# Reading a nanobody interface on a pithovirus sliding clamp

The target was proliferating cell nuclear antigen from pithoviruses, a member of the family of sliding clamps that hold replication enzymes on DNA. The site comprised its N-terminal segment and nearby strands and loops.

Target sequence, possibly a single domain of the protein: MEPVVSSFPLTHEIKDGTLHISCSSKGRRREELFIELVERAVYIRNKDNKTLLLCFVVSNKYDCATLKLFYREDRLLFTVQPSQRQDYRVLEFED

Starting nanobody sequence: EVQLVESGGGLVQAGGSLRLSCVASGINANLNAMAWYRQPPGNERDWVATIFEDKPLYADSVKGRFTVSRDNAKNTLYLQMNSLEPEDTATYYCWDFNRRIWGQGTLVTVSS

All structures were computed, and every effect on binding was judged from a model's assessment of the interface, not measured. Numbering ran sequentially along each chain, without an antibody scheme.

In the starting model, the binder's second complementarity-determining region (CDR2) laid Phe52 and Leu57 against the target's strands, while its Glu53 and Lys55 formed salt bridges with target Arg40 and Glu39, respectively. CDR1 and CDR3 met the target's N-terminal segment.

## CDR2 and CDR3 along the target's strands

The first candidate, p.Leu57Val, was predicted to strengthen binding greatly over the starting design. Binder Leu57 had rested against target Tyr43, Cys55, Phe56 and Val57, whereas the new valine touched only target Cys55 and Val57. A shorter list of neighbors did not itself explain the gain. Valine branches at its beta carbon, next to the backbone, and that shape may have suited the local conformation or seated better on the strands. This candidate became the running best.

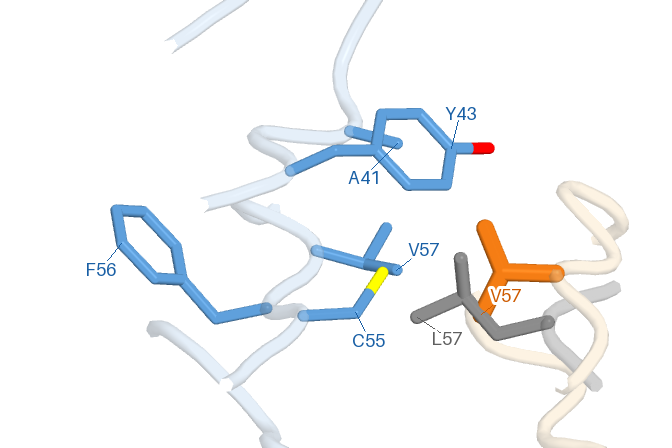
The p.Leu57Val edit, with the old side chain in gray, the new one in orange, and target Ala41, Tyr43, Cys55, Phe56 and Val57 in blue. The close-ups each come from a single predicted structure, whose polar contacts are dashed; a bond that most other predictions lack is treated as absent in the text.

Next door, p.Tyr58Phe was strongly disfavored by the calculation. Neither tyrosine nor phenylalanine at binder position 58 kept a consistent contact with the target, so the interface offered no explanation. The lost hydroxyl might have supported the nanobody's own structure. Tyr58 stayed.

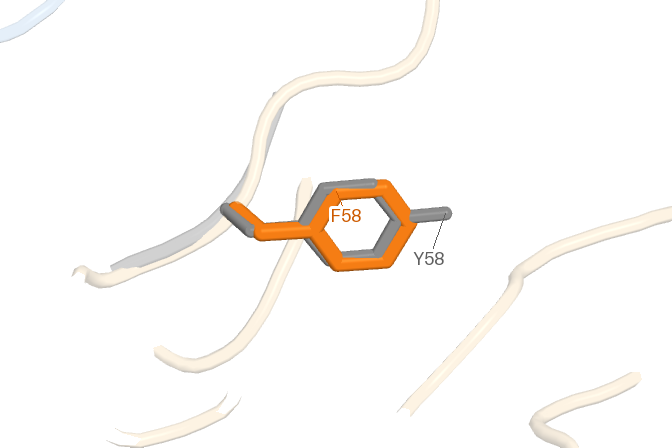
The p.Tyr58Phe edit, with no target residue near enough to be drawn.

In CDR3, p.Phe97Tyr gave a predicted gain. Binder Phe97 had lain against target Val5 and Ser6, and tyrosine preserved that packing while adding a hydrogen bond to the Ser6 backbone. The benefit plausibly came from giving an already well-placed ring a polar group within reach of a partner. The edit was carried forward alongside p.Leu57Val.

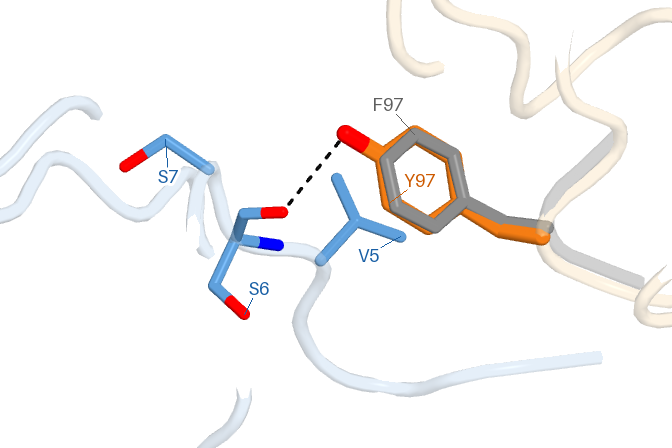
The p.Phe97Tyr edit beside target Val5, Ser6 and Ser7.

The candidate carrying p.Val57Asp was computed to be highly unfavorable. In the running best, the binder's valine sat against target Cys55 and Val57, but with aspartate the nanobody could not be placed reliably. Burying a carboxylate against nonpolar side chains strips away its water with little compensation, a likely source of the loss. The edit was dropped.

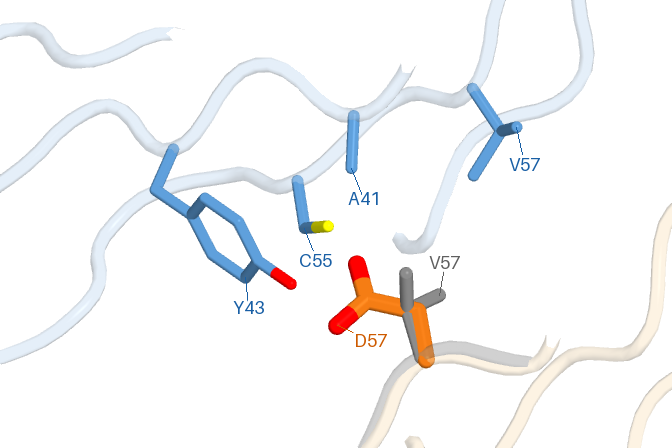
The p.Val57Asp variant laid onto the earlier design's pose, near target Ala41, Tyr43, Cys55 and Val57.

With p.Val57Ile, predicted binding was essentially unchanged. Isoleucine met target Cys55 and Val57 just as valine had. It shares leucine's size but valine's beta branching, so the tie suggested that shape, more than volume, had separated valine from the original leucine. The running best kept valine.

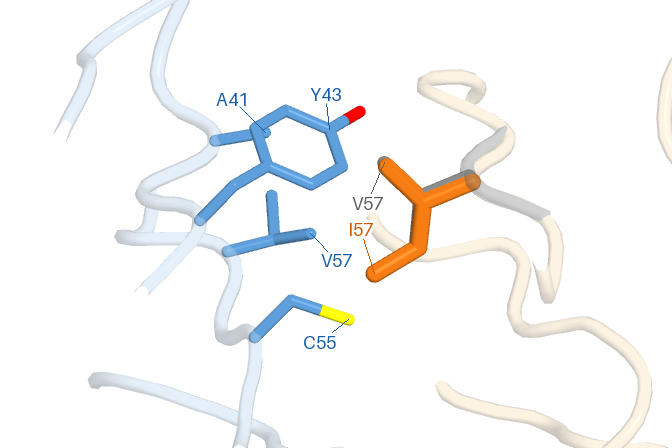
The p.Val57Ile edit facing target Ala41, Tyr43, Cys55 and Val57.

## Around the target's N-terminus and neighboring loops

In CDR1, p.Asn32Gln was computed to be about neutral. Binder Asn32 touched target Met1, and glutamine, the same amide on a longer stem, did likewise. The extra reach found no new partner, and Asn32 was retained.

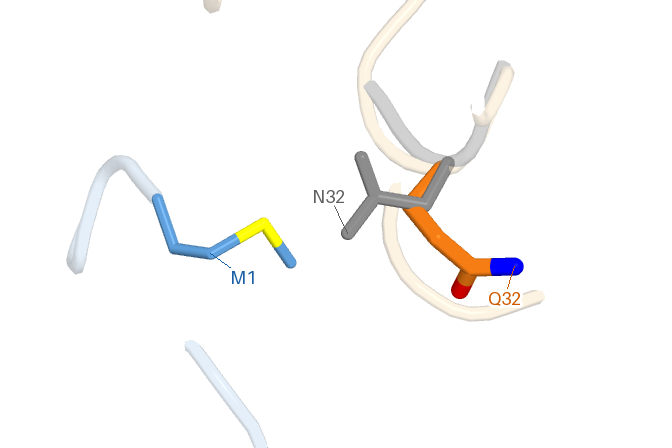
The p.Asn32Gln edit next to target Met1.

The edit p.Phe52Ser brought a large predicted loss. The ring of binder Phe52 had spanned target Pro3, Val4 and Val5 as well as Val57, Val58 and Ser59, linking separate stretches of the chain. With serine, the model found no dependable arrangement of the complex. A small polar side chain presumably could not cover this broad, mostly nonpolar surface, and Phe52 remained.

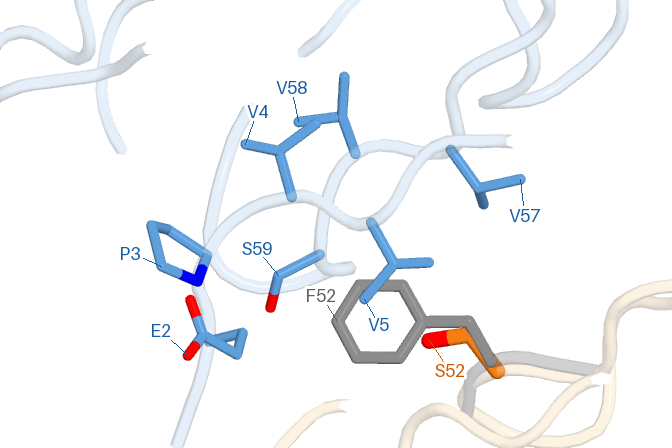
The p.Phe52Ser variant superimposed on the earlier design's pose, with target Glu2 through Val5 and Val57 through Ser59.

Shortening the adjacent acid through p.Glu53Asp was predicted to weaken binding. Binder Glu53 had formed a salt bridge with target Arg40, packed against and hydrogen-bonded to Ser59, and bonded to the backbone of Asn60. Aspartate instead leaned on target Asn60 and made a backbone hydrogen bond with Arg40, and binder Phe52 gained a similar bond to Arg40. The charge was the same, but glutamate's reach apparently allowed better interactions than these replacements. Glu53 was kept.

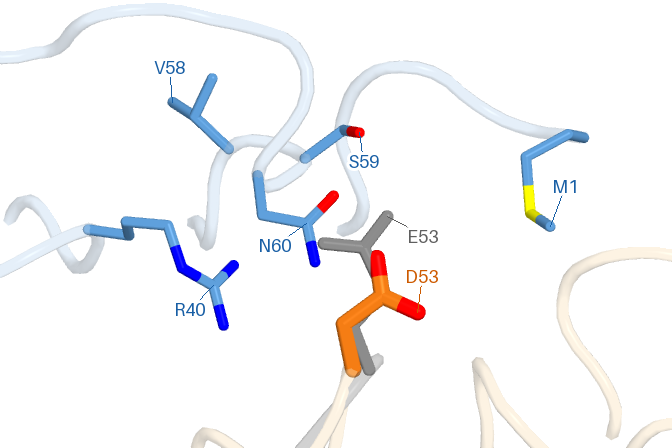
The p.Glu53Asp edit among target Met1, Arg40, Val58, Ser59 and Asn60.

## The strand surface around target Cys55 and Val57

The calculation strongly disfavored p.Val57Pro. Proline kept valine's contacts with target Cys55 and Val57 and added Tyr43. Elsewhere, binder Trp47 reached target Leu52, and binder Asp54 paired with target Arg40. However, binder Lys55 left target Val57, and binder Asn98 lost its hydrogen bond to the backbone of target Glu2. Proline restricts the backbone and lacks an amide hydrogen, so these scattered changes may have reflected a distorted CDR2 that shifted the whole fit. The edit was not adopted.

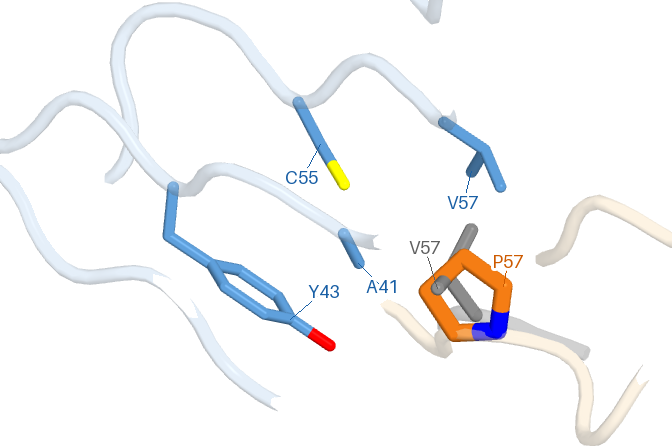
The p.Val57Pro edit against target Ala41, Tyr43, Cys55 and Val57.

For p.Val57Ser, the outcome was a steep predicted loss. Valine's packing against target Cys55 and Val57 gave way to a complex too uncertain to interpret. Serine probably offered too little nonpolar surface for this patch, and the running best stood.

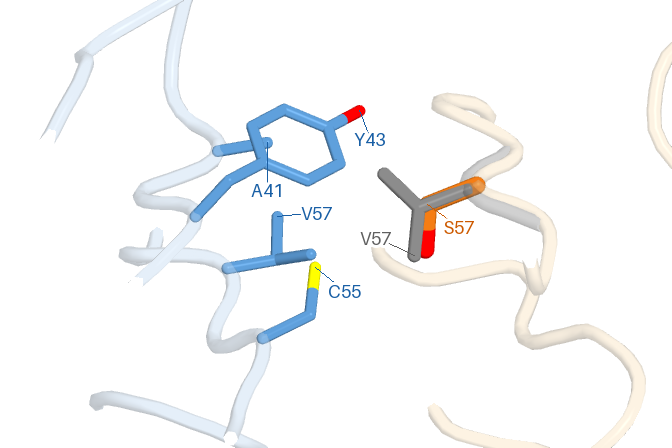
The p.Val57Ser variant placed on the earlier design's pose, alongside target Ala41, Tyr43, Cys55 and Val57.

The next candidate, p.Thr50Asn, was computed to be very unfavorable. Binder Thr50 had only grazed target Val5, yet the asparagine variant had no trustworthy placement on the target. So slight a contact did not account for the result, although threonine may have helped to brace CDR2. Thr50 stayed in place.

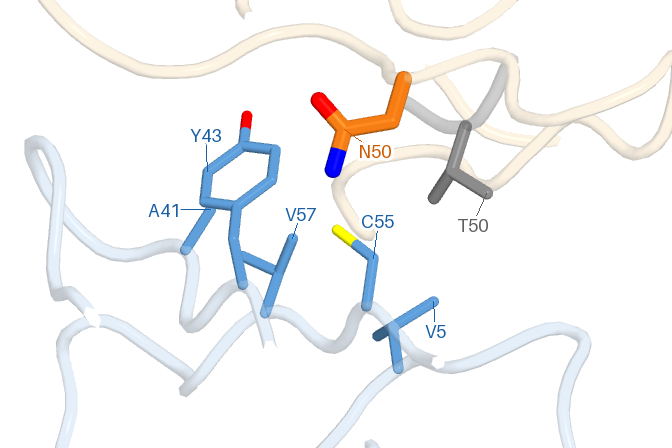
The p.Thr50Asn edit with target Val5, Ala41, Tyr43, Cys55 and Val57.

The edit p.Val57Thr was predicted to weaken binding sharply. Where valine had nestled against target Cys55 and Val57, threonine left the binding arrangement unresolved. This was an informative comparison, because threonine has nearly valine's shape, with a hydroxyl replacing a methyl group. Taken together, the variants suggested that binder position 57 needed both beta branching and a wholly nonpolar side chain. Valine was retained.

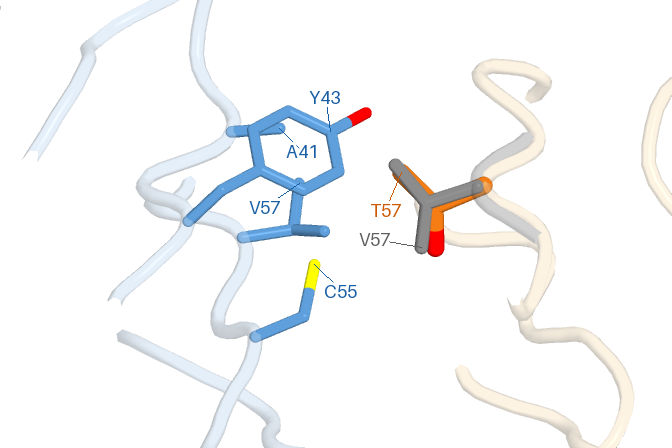
The p.Val57Thr variant overlaid on the earlier design's pose, beside target Ala41, Tyr43, Cys55 and Val57.

## The loop at target Glu39 and Arg40

The candidate with p.Lys55Leu was favored by the calculation. Binder Lys55 had formed a salt bridge with target Glu39 and touched target Val57, whereas leucine packed against Glu39 and Arg40. An exposed salt bridge often contributes little because water competes for both charges, and long charged residues have hydrocarbon stems that can serve as packing surfaces. Leucine may have profited from that trade. The edit joined p.Leu57Val and p.Phe97Tyr in the running best.

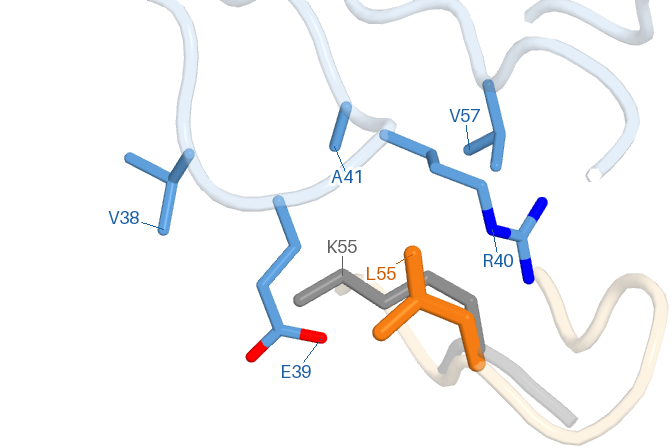
The p.Lys55Leu edit near target Val38, Glu39, Arg40, Ala41 and Val57.

At the same position, p.Leu55Asn produced a predicted loss. Leucine's packing against target Glu39 and Arg40 dwindled to a faint brush with Arg40, and binder Glu53 lost its salt bridge to that arginine. The shorter, polar side chain seemed to support this loop less well, with consequences for a neighboring interaction. Leu55 was kept.

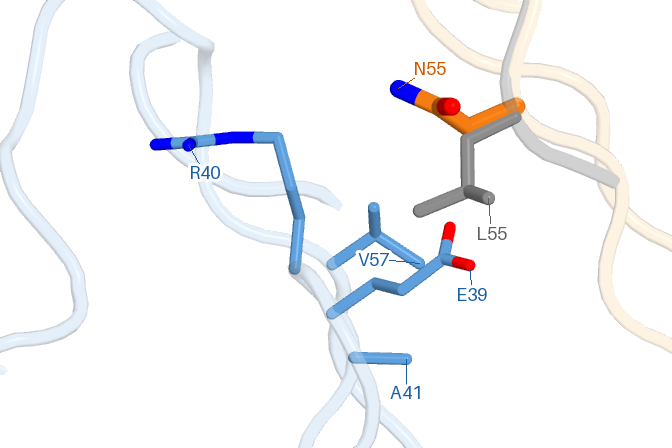
The p.Leu55Asn edit beside target Glu39, Arg40, Ala41 and Val57.

## CDR1 and CDR2 at the N-terminal segment

Introducing a charge with p.Asn32Glu made no appreciable difference to predicted binding. In this running best, binder Asn32 only skimmed target Met1, and glutamate held no lasting target contact. As with glutamine, the result pointed to a tolerant, peripheral position. The edit was not carried forward.

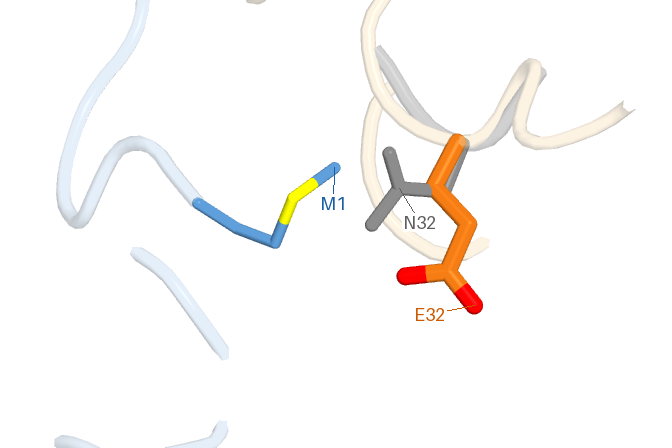
The p.Asn32Glu edit shown with target Met1.

The edit p.Phe52Glu was disfavored by the calculation. Binder Phe52 had covered target Pro3, Val5, Val57, Val58 and Ser59. Glutamate retained the contacts with target Val5 and Val57 and gained a salt bridge and a backbone hydrogen bond with Arg40. Meanwhile, binder Glu53 lost its own bridge to Arg40, along with its hydrogen bond and packing at target Ser59. The neighboring acids appeared to compete for the same arginine, so the new bridge probably did little to offset the missing ring. Phe52 was retained.

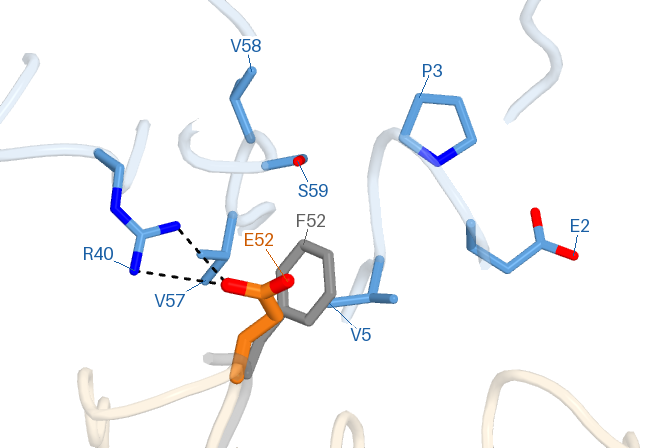
The p.Phe52Glu edit among target Pro3, Val5, Arg40, Val57, Val58 and Ser59.

## The interface as a whole

The best design overall combined p.Lys55Leu, p.Leu57Val and p.Phe97Tyr, a large predicted gain over the starting nanobody.

Final sequence: EVQLVESGGGLVQAGGSLRLSCVASGINANLNAMAWYRQPPGNERDWVATIFEDLPVYADSVKGRFTVSRDNAKNTLYLQMNSLEPEDTATYYCWDYNRRIWGQGTLVTVSS

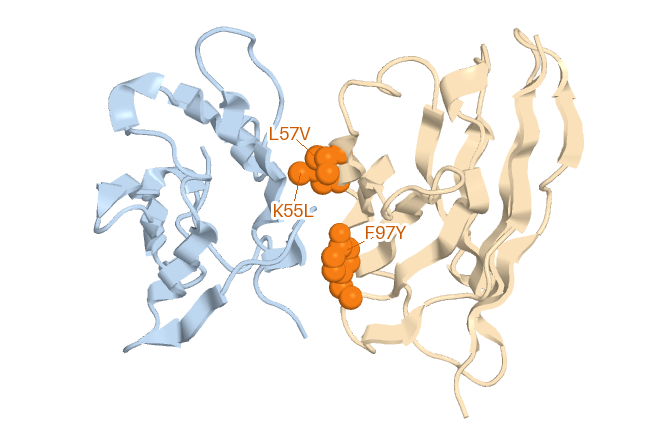
The whole final complex, with the target in pale blue, the binder in pale orange, and side chains that differ from the start as orange spheres.

The predictions favored a binder whose CDR2 brought well-shaped nonpolar side chains to this target. That meant an aromatic ring at binder position 52, spanning target Val5 and Val57; valine or isoleucine at binder position 57, against target Cys55 and Val57; and leucine at binder position 55, along target Glu39 and Arg40.

Around that core, they favored polar groups with the reach to meet a partner: binder Glu53 for target Arg40, Ser59 and Asn60, and binder Tyr97 for the backbone of target Ser6. In the final model, binder Asn98 and Arg100 also engaged target Glu2. From the binder's framework, Tyr37 bonded to the backbone of target Ser7, Trp47 lay against target Ser7 and Cys55, and Asp60 paired with target Arg45. No edit tested these additional residues directly.

Binder position 32 tolerated both replacements tried. Elsewhere in the binder, the predictions argued against leucine, proline or a polar or charged residue at 57, serine or glutamate at 52, a shortened acid at 53, and lysine or asparagine at 55. They also favored keeping Thr50 and Tyr58, where little or no contact with the target did not mean freedom to edit.